# Fitting a minibinder to a bacterial ACT domain

The target's only tryptophan lies on a β-strand in the binding site, among aromatic, small hydrophobic and acidic side chains, with a helix alongside. The target is a bacterial ACT domain-containing protein, and the starting design was a 77-residue minibinder.

Target: MATTIRKSAYFSMKTPNRAGQGARLLTGLAAHGVNLLAFTGFPNAGGAQVDFVPYDVTKFTRAARKLGLKISKKKSVFLAQGDDRPGAIAAIFGKLSRAGINVVAMDAVTAGRGRYGAMFWVKPRDVARASRVLRARS

Starting binder: MKTYEISVDFPADGPEEVFQAFYRAAAEEARRRGIRVSTPDEIRAAFRSGDAEFKSLEYDPKTNRLTADFRLIDRNA

Here is the predicted structure of the unmutated complex.
Amino acid sequence: MATTIRKSAYFSMKTPNRAGQGARLLTGLAAHGVNLLAFTGFPNAGGAQVDFVPYDVTKFTRAARKLGLKISKKKSVFLAQGDDRPGAIAAIFGKLSRAGINVVAMDAVTAGRGRYGAMFWVKPRDVARASRVLRARS
Amino acid sequence: MKTYEISVDFPADGPEEVFQAFYRAAAEEARRRGIRVSTPDEIRAAFRSGDAEFKSLEYDPKTNRLTADFRLIDRNA
Repeated sequence: MATTIRKSAYFSMKTPNRAGQGARLLTGLAAHGVNLLAFTGFPNAGGAQVDFVPYDVTKFTRAARKLGLKISKKKSVFLAQGDDRPGAIAAIFGKLSRAGINVVAMDAVTAGRGRYGAMFWVKPRDVARASRVLRARS
Repeated sequence: MKTYEISVDFPADGPEEVFQAFYRAAAEEARRRGIRVSTPDEIRAAFRSGDAEFKSLEYDPKTNRLTADFRLIDRNA
């Protein structure tokens, strides 16, 4: 079974930790034709941080500018897809561990039909090496 | 600010299940030790904010279990 790993761009932004903020952001982006591969959020420092993983980076950054979003510099995230079976994620982290690369954060969901999607982050200085170790596509 | 070293062992079930098992086990251990950052969502947020960091994450394919050692920072302690 093959796990496909992709290195994608992501951007962070601080937001108020209030109901409806995510929906406002997604609605605004959709009105500018932006499709996201992923959108996640978590509480941080008295507010929230949201992360955008756009399908099309140029379209996203243009829309963010028009909407006045205070996004971070471009960063990297790894996206894994594969068969939803025991040990699938552990195998990826085993490769990283043997290469001395720490995972900073991670999330996964079941995608249905026996498939999964996962996101994971490494430190910026480790991105190039992690990409090579995991044979990630851009 | 206080820093804690935590070790948990959990099953490496499916991709979504393994993360939930980790966060639940980590939160349970944090609660047992009286650490303020002690719910699964708080642990997950700590990793994303830099307030938690894995020291090691070892997989045993024979038992299909993971052992995670991580550092957890409570900035308000």

All structures and outcomes here were computed, so they are plausible predictions that no experiment has checked. Mutations were always in the binder, and each trial was made from and compared with the parent, the best design so far.

## 1. Tyr23Ile + Ser49Ala

Tyr23, in binder helix 1, hydrogen-bonded to the backbone of target Met106, while Ser49 in helix 2 grazed target Phe42 and Asn44. Upon mutation, the complex was predicted to form less readily. No reliable pose emerged. Isoleucine cannot make tyrosine's hydrogen bond, which may have contributed.

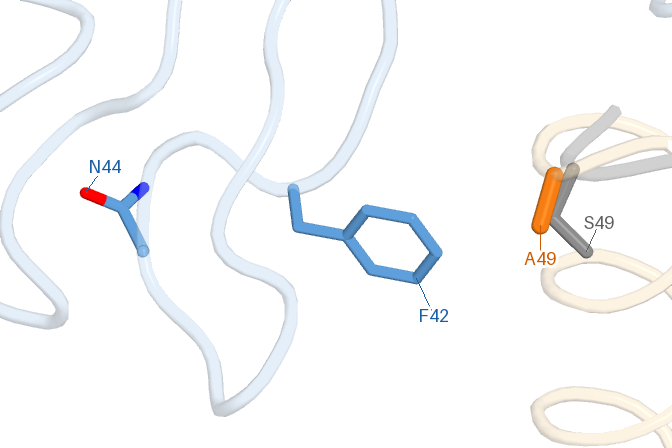
Ser49Ala beside target Phe42 and Asn44, with the old side chain gray, the new one orange and target residues blue. Only one of the repeated predictions is pictured each time, with dashes for its possible hydrogen bonds; some don't hold up in repeat predictions, and the text doesn't count them.

## 2. Asp13Glu + Arg48Asp

Loop residue Asp13 brushed target Arg85, Pro86 and Gly87. Arg48, in helix 2, lay against target Phe42 and Trp121 and formed a salt bridge with Asp51. The model suggested lower affinity than before. It could not place the variant with confidence, but an aspartate near target Asp51 would plausibly be repelled.

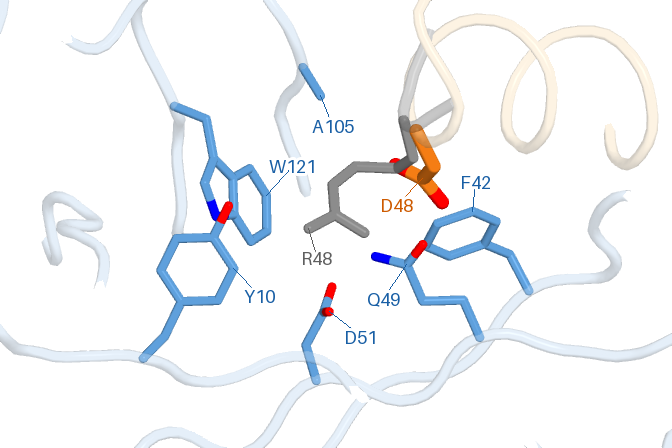
Arg48Asp laid onto the parent's pose, near target Phe42, Asp51 and Trp121.

## 3. Arg48Asn + Phe54Ile

Arg48, the partner of target Asp51, changed along with strand residue Phe54, which rested on target Val103 and Met106. Predicted binding was worse than the parent's. The pose was uncertain, though both replacements are smaller and may have covered less of the target.

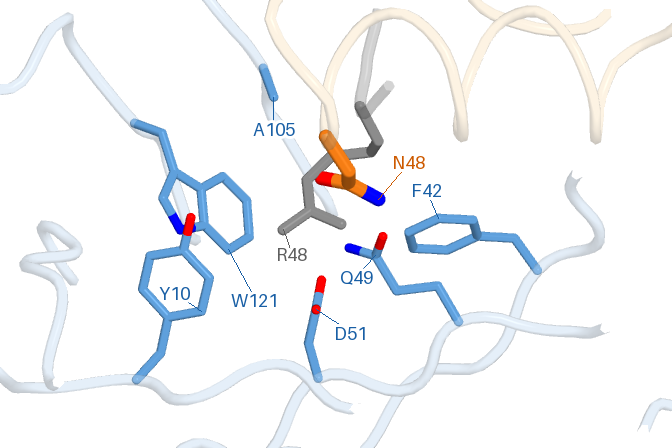
Arg48Asn with target Phe42, Asp51 and Trp121.

## 4. Val18Met + Arg33Gln

In helix 1, Val18 touched target Ile89, and Arg33 had no lasting contact. The variant was predicted to outperform the parent by a wide margin and became the new parent. Met18 reached Ile89, Ala90 and Phe93 on the target helix, while binder Glu16 gained target Ala108 and binder Tyr59 gained target Ala91. The longer, flexible hydrophobic side chain seems the likelier cause, although neither mutation was tested alone.

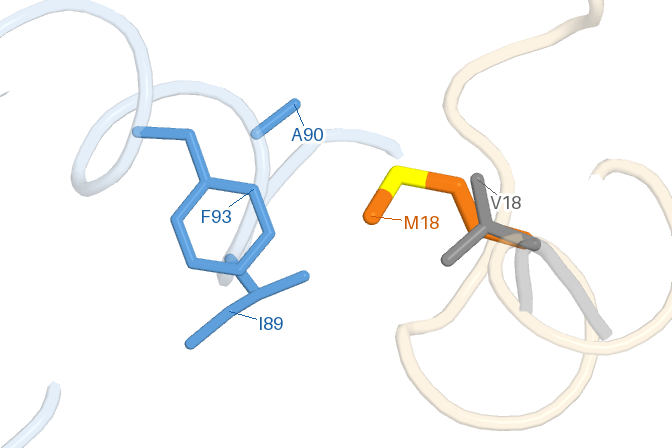
Val18Met with target Ile89, Ala90 and Phe93.

## 5. Phe19His + Val37Ile

Phe19, in helix 1, spanned the target's helix (Ile89, Phe93) and strand (Met106, Asp107, Ala108). Loop residue Val37 made no regular contact. As a result of the mutations, computed affinity fell sharply. No dependable pose remained, perhaps because the smaller, polar histidine suited this greasy patch poorly.

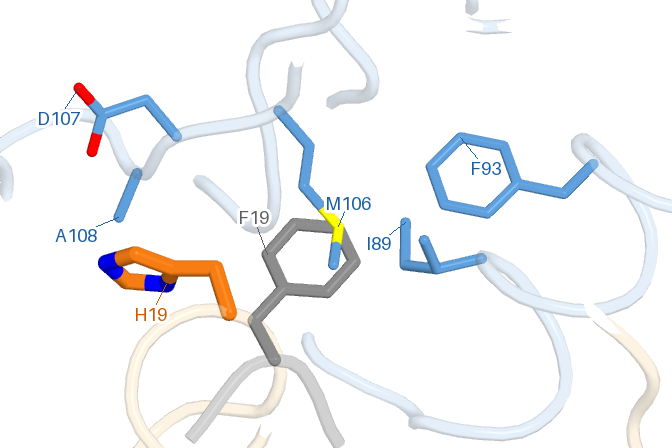
Phe19His among target Ile89, Phe93, Met106 and Ala108.

## 6. Glu16Ala + Met18Phe

Glu16, in helix 1, leaned on target Ala108 and Val109, and Met18 on the target helix. With these mutations, the modelled complex formed less readily. Ala16 kept only Val109, and Phe18 kept Ile89 and Phe93 but lost Ala90. Binder Tyr59 and Leu66 also lost contacts with that helix, suggesting that a rigid ring fitted less comfortably than methionine.

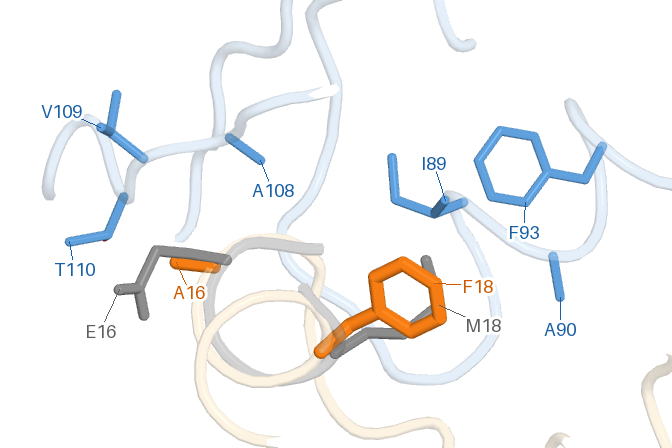
Glu16Ala + Met18Phe with target Ile89, Ala90, Phe93, Ala108 and Val109.

## 7. Arg44Tyr + Arg48Trp

These helix 2 arginines formed salt bridges with target Asp107 and Asp51, respectively, and Arg44 also hydrogen-bonded to the target's Gly41 backbone. The model put affinity far below the parent's. Both new rings found target Phe42, among other residues, but the pose shifted and binder Ala12 and Asp13 lost their backbone hydrogen bonds to target Gly87. Aromatic packing apparently could not repay the polar contacts given up.

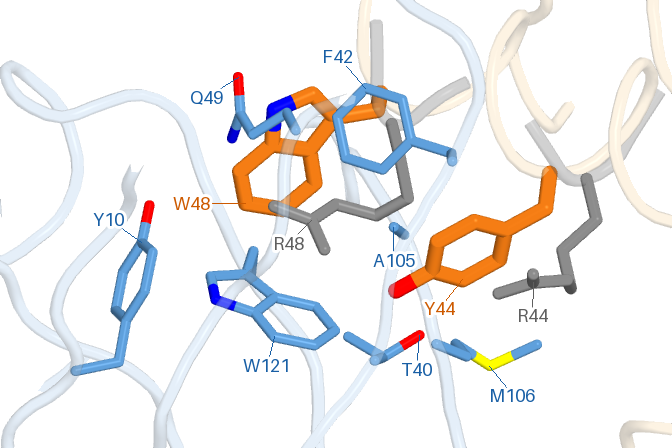
Arg44Tyr + Arg48Trp with target Tyr10, Phe42, Ala105 and Trp121.

## 8. Met18Leu + Arg48Glu

Met18 sat on the target helix, and Arg48 paired with target Asp51. Binding was predicted to be much worse than the parent's. There was no trustworthy pose to inspect. Charge repulsion at position 48 would fit trial 2, but leucine may have shared the blame.

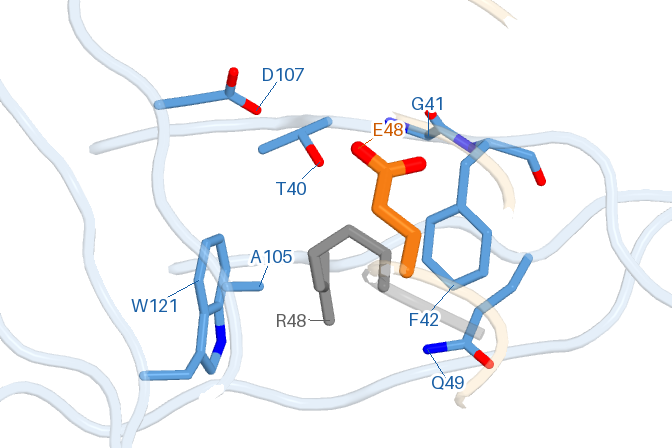
Arg48Glu laid onto the parent's pose, near target Phe42, Asp107 and Trp121.

## 9. Ala12Leu + Asp13Leu

Both loop residues made backbone hydrogen bonds with target Gly87. In the model, the variant badly underperformed the parent. Leu12 settled against target Pro86 and Gly87 and Leu13 only skimmed that loop. The hydrogen bonds disappeared, and binder Met18 lost target Ala90 and Phe93. The leucines may have prevented the backbones from approaching closely.

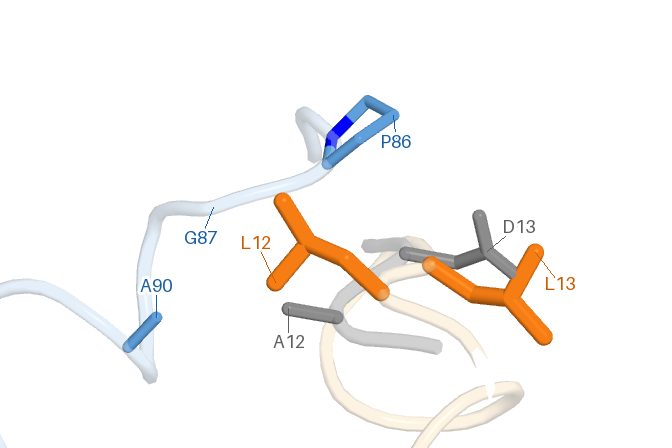
Ala12Leu + Asp13Leu with target Pro86, Gly87 and Ala90.

## 10. Pro15Asp + Met18Leu

Pro15, early in helix 1, touched target Asp84, Ala88, Ile89 and Tyr116, and Met18 touched Ile89, Ala90 and Phe93. Expected affinity dropped steeply as a result of this pair. Asp15 had no stable contact, Leu18 scarcely reached Ile89, and the backbone bonds to target Gly87 were lost. Loosening both positions together probably unseated this end of the helix.

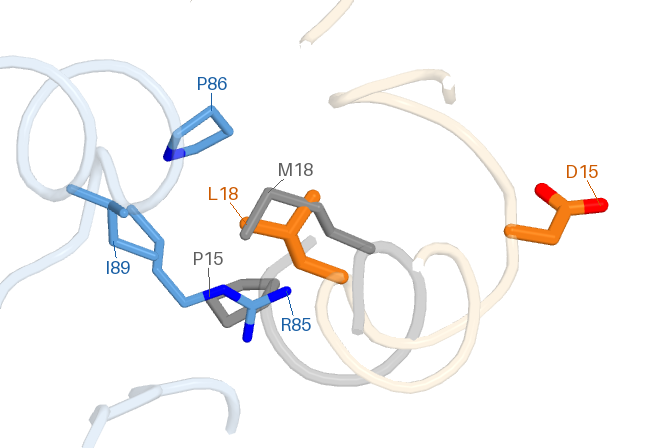
Pro15Asp + Met18Leu, with the parent laid onto the new pose, near target Arg85, Pro86 and Ile89.

## 11. Gly14Phe + Phe19Lys

Loop residue Gly14 lightly touched target Asp84, Arg85 and Pro86, while Phe19 bridged the target's helix and strand. After mutation, the complex was predicted to form far less readily. No pose was convincing. Burying lysine's charge would be costly, and phenylalanine may have strained a loop shaped around glycine.

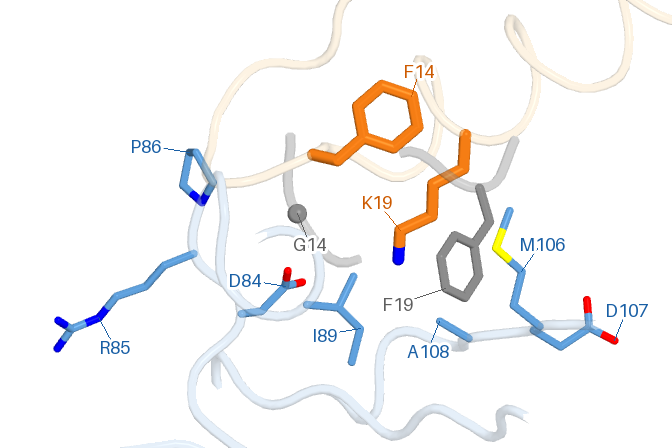
Gly14Phe + Phe19Lys laid onto the parent's pose, near target Asp84, Pro86, Ile89 and Met106.

## 12. Asp13Thr + Phe22His

Asp13 bonded to target Gly87, and Phe22 in helix 1 rested on target Met106. The model left affinity about where it was, and the parent was kept. Thr13 and His22 preserved those contacts, while gains elsewhere, such as a hydrogen bond from binder Tyr23 to target Asp107, may have offset packing lost by binder Glu16 and Met18. A bond made through the backbone plausibly leaves some freedom in the side chain.

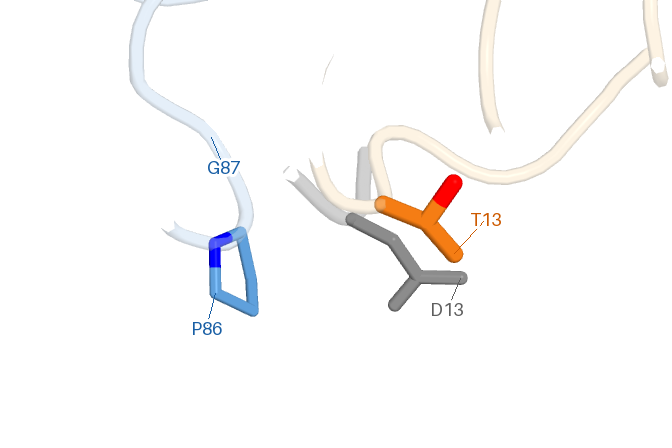
Asp13Thr with target Pro86 and Gly87.

## 13. Phe19Tyr + Phe47Tyr

Each ring gained a hydroxyl, Phe19 beside target Phe93 and Met106, and Phe47, in helix 2, on target Ala105. Computed binding was far poorer than the parent's. The variant had no well-defined pose. At least one position probably lacked room or a hydrogen-bonding partner for the added group.

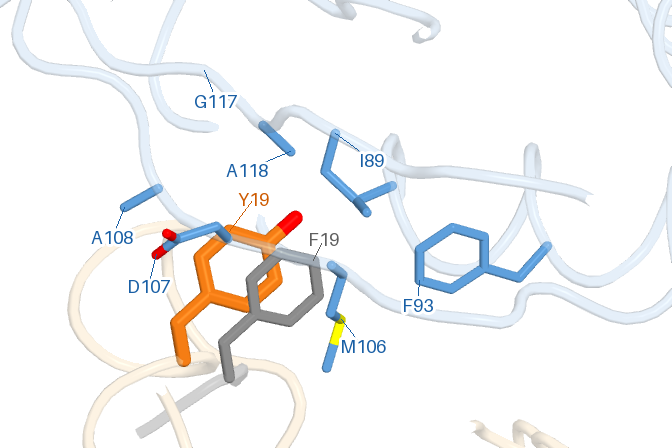
Phe19Tyr among target Ile89, Phe93, Met106 and Ala118.

## 14. Phe47His + Arg48Tyr

Both residues touched target Ala105, and Arg48 also engaged Phe42, Trp121 and Asp51. This binder was predicted to fall far short of the parent. Without a credible pose, contacts could not explain why, although the pair both made position 47 more polar and removed the neighbouring charge.

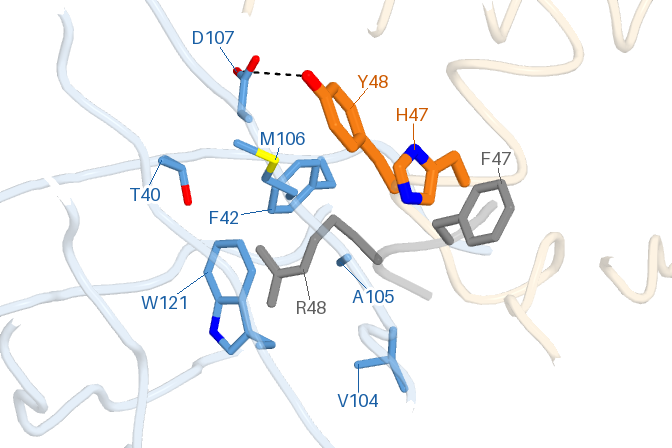
Phe47His + Arg48Tyr with target Phe42, Ala105 and Trp121.

## 15. Pro15Asp + Glu16Arg

Pro15 lay against target Asp84, Ala88, Ile89 and Tyr116, and Glu16 against Ala108 and Val109. With these mutations, predicted affinity increased, and the variant became the parent. Asp15 touched Ile89, while Arg16 only grazed the target. Binder Phe19 traded target Ile89 for Ala118, and binder Arg44 and Phe54 gained target Phe42 and Val103, respectively. However, binder Met18 lost target Phe93, and binder Asp13 lost its backbone bond.

These mixed changes do not clearly explain the gain. Pro15Asp also appeared in trial 10, so its partner mutation evidently mattered.

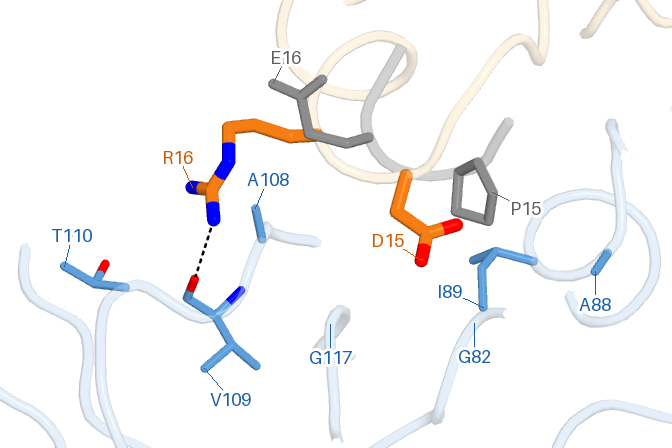
Pro15Asp + Glu16Arg with target Ala88, Ile89, Ala108 and Val109.

## 16. Arg48Phe + Asn64Phe

Arg48 still contacted target Phe42, Trp121 and Asp51, while strand residue Asn64 brushed target Pro86 and Gly87. Upon mutation, the modelled complex formed about as readily, and the parent stayed. Phe48 packed against target Phe42, Ala105, Asp107 and Trp121, and Phe64 against Pro86. The bond to Gly87 passed from binder Ala12 to Asp13. The Asp51 salt bridge thus appeared replaceable here, perhaps because new packing at either position compensated.

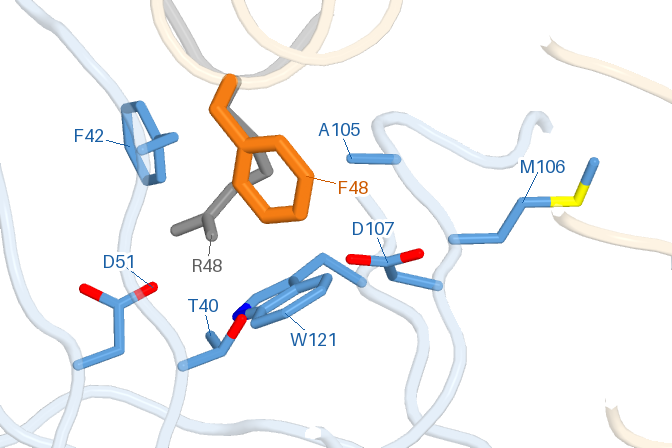
Arg48Phe with target Phe42, Asp51, Ala105, Asp107 and Trp121.

## 17. Phe10Tyr + Phe22Ala

Phe10, in the binder's first strand, just reached target Met106, which Phe22 pressed against. The model indicated much lower affinity. It offered no secure pose. Since histidine was tolerated at position 22, removing the ring may have left a cavity, though the new tyrosine could also have hurt.

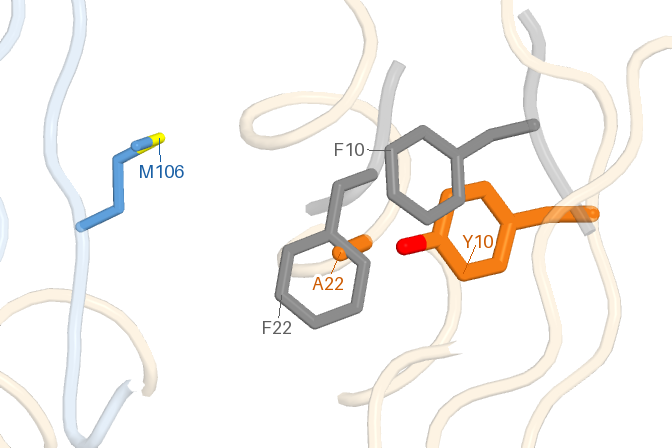
Phe10Tyr + Phe22Ala with target Met106.

## 18. Phe19Trp + Phe47Leu

Phe19 touched target Phe93, Met106, Asp107, Ala108 and Ala118, and Phe47 covered Ala105. Predicted binding was far weaker than the parent's. The placement was again unreliable. Tryptophan may have been too large, or leucine a poor substitute for a flat ring.

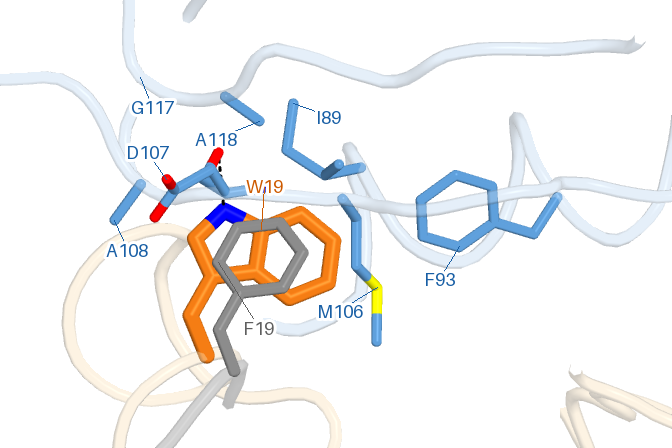
Phe19Trp among target Phe93, Met106, Ala108 and Ala118.

## What the predictions favor

The best design carried Val18Met + Arg33Gln and Pro15Asp + Glu16Arg. Its interface was modelled with confidence, and it was predicted to bind far better than the start.

Final binder: MKTYEISVDFPADGDREMFQAFYRAAAEEARRQGIRVSTPDEIRAAFRSGDAEFKSLEYDPKTNRLTADFRLIDRNA

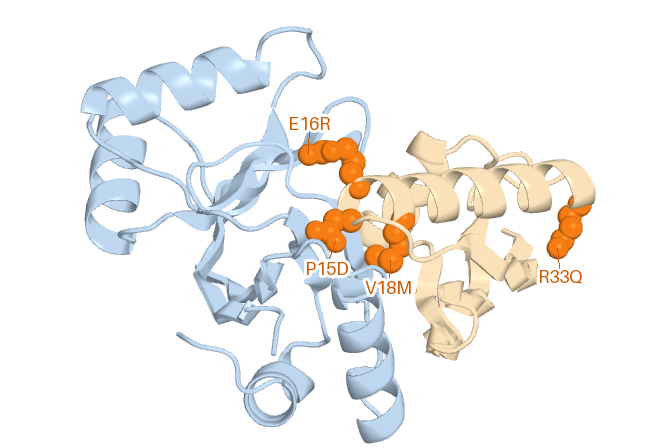
The final complex, with the target pale blue, the binder pale orange and side chains that differ from the start as orange spheres.

The predictions favor a closely fitted hydrophobic centre: flexible methionine at binder position 18 against target Ile89 and Ala90, phenylalanine at 19 between the target's helix and strand, a ring at 22 on target Met106, and phenylalanine at 47 on target Ala105. Binder Phe54, Leu57, Tyr59 and Leu66 extended this surface.

Around that centre, they favor a backbone hydrogen bond from binder position 12 or 13 to target Gly87, tyrosine at 23 bonding to the target's Met106 backbone, and arginine at 44 paired with target Asp107. Binder position 48 did best covering target Phe42 and Trp121, either as arginine or as phenylalanine alongside Asn64Phe.

Because mutations came in pairs, the cautions are inferences. The predictions argue against replacing binder Phe19 or Phe47, putting an acid at 48, using leucine or phenylalanine at 18, shrinking 22 to alanine, placing leucines at both 12 and 13, or exchanging Arg44 and Arg48 for aromatics together.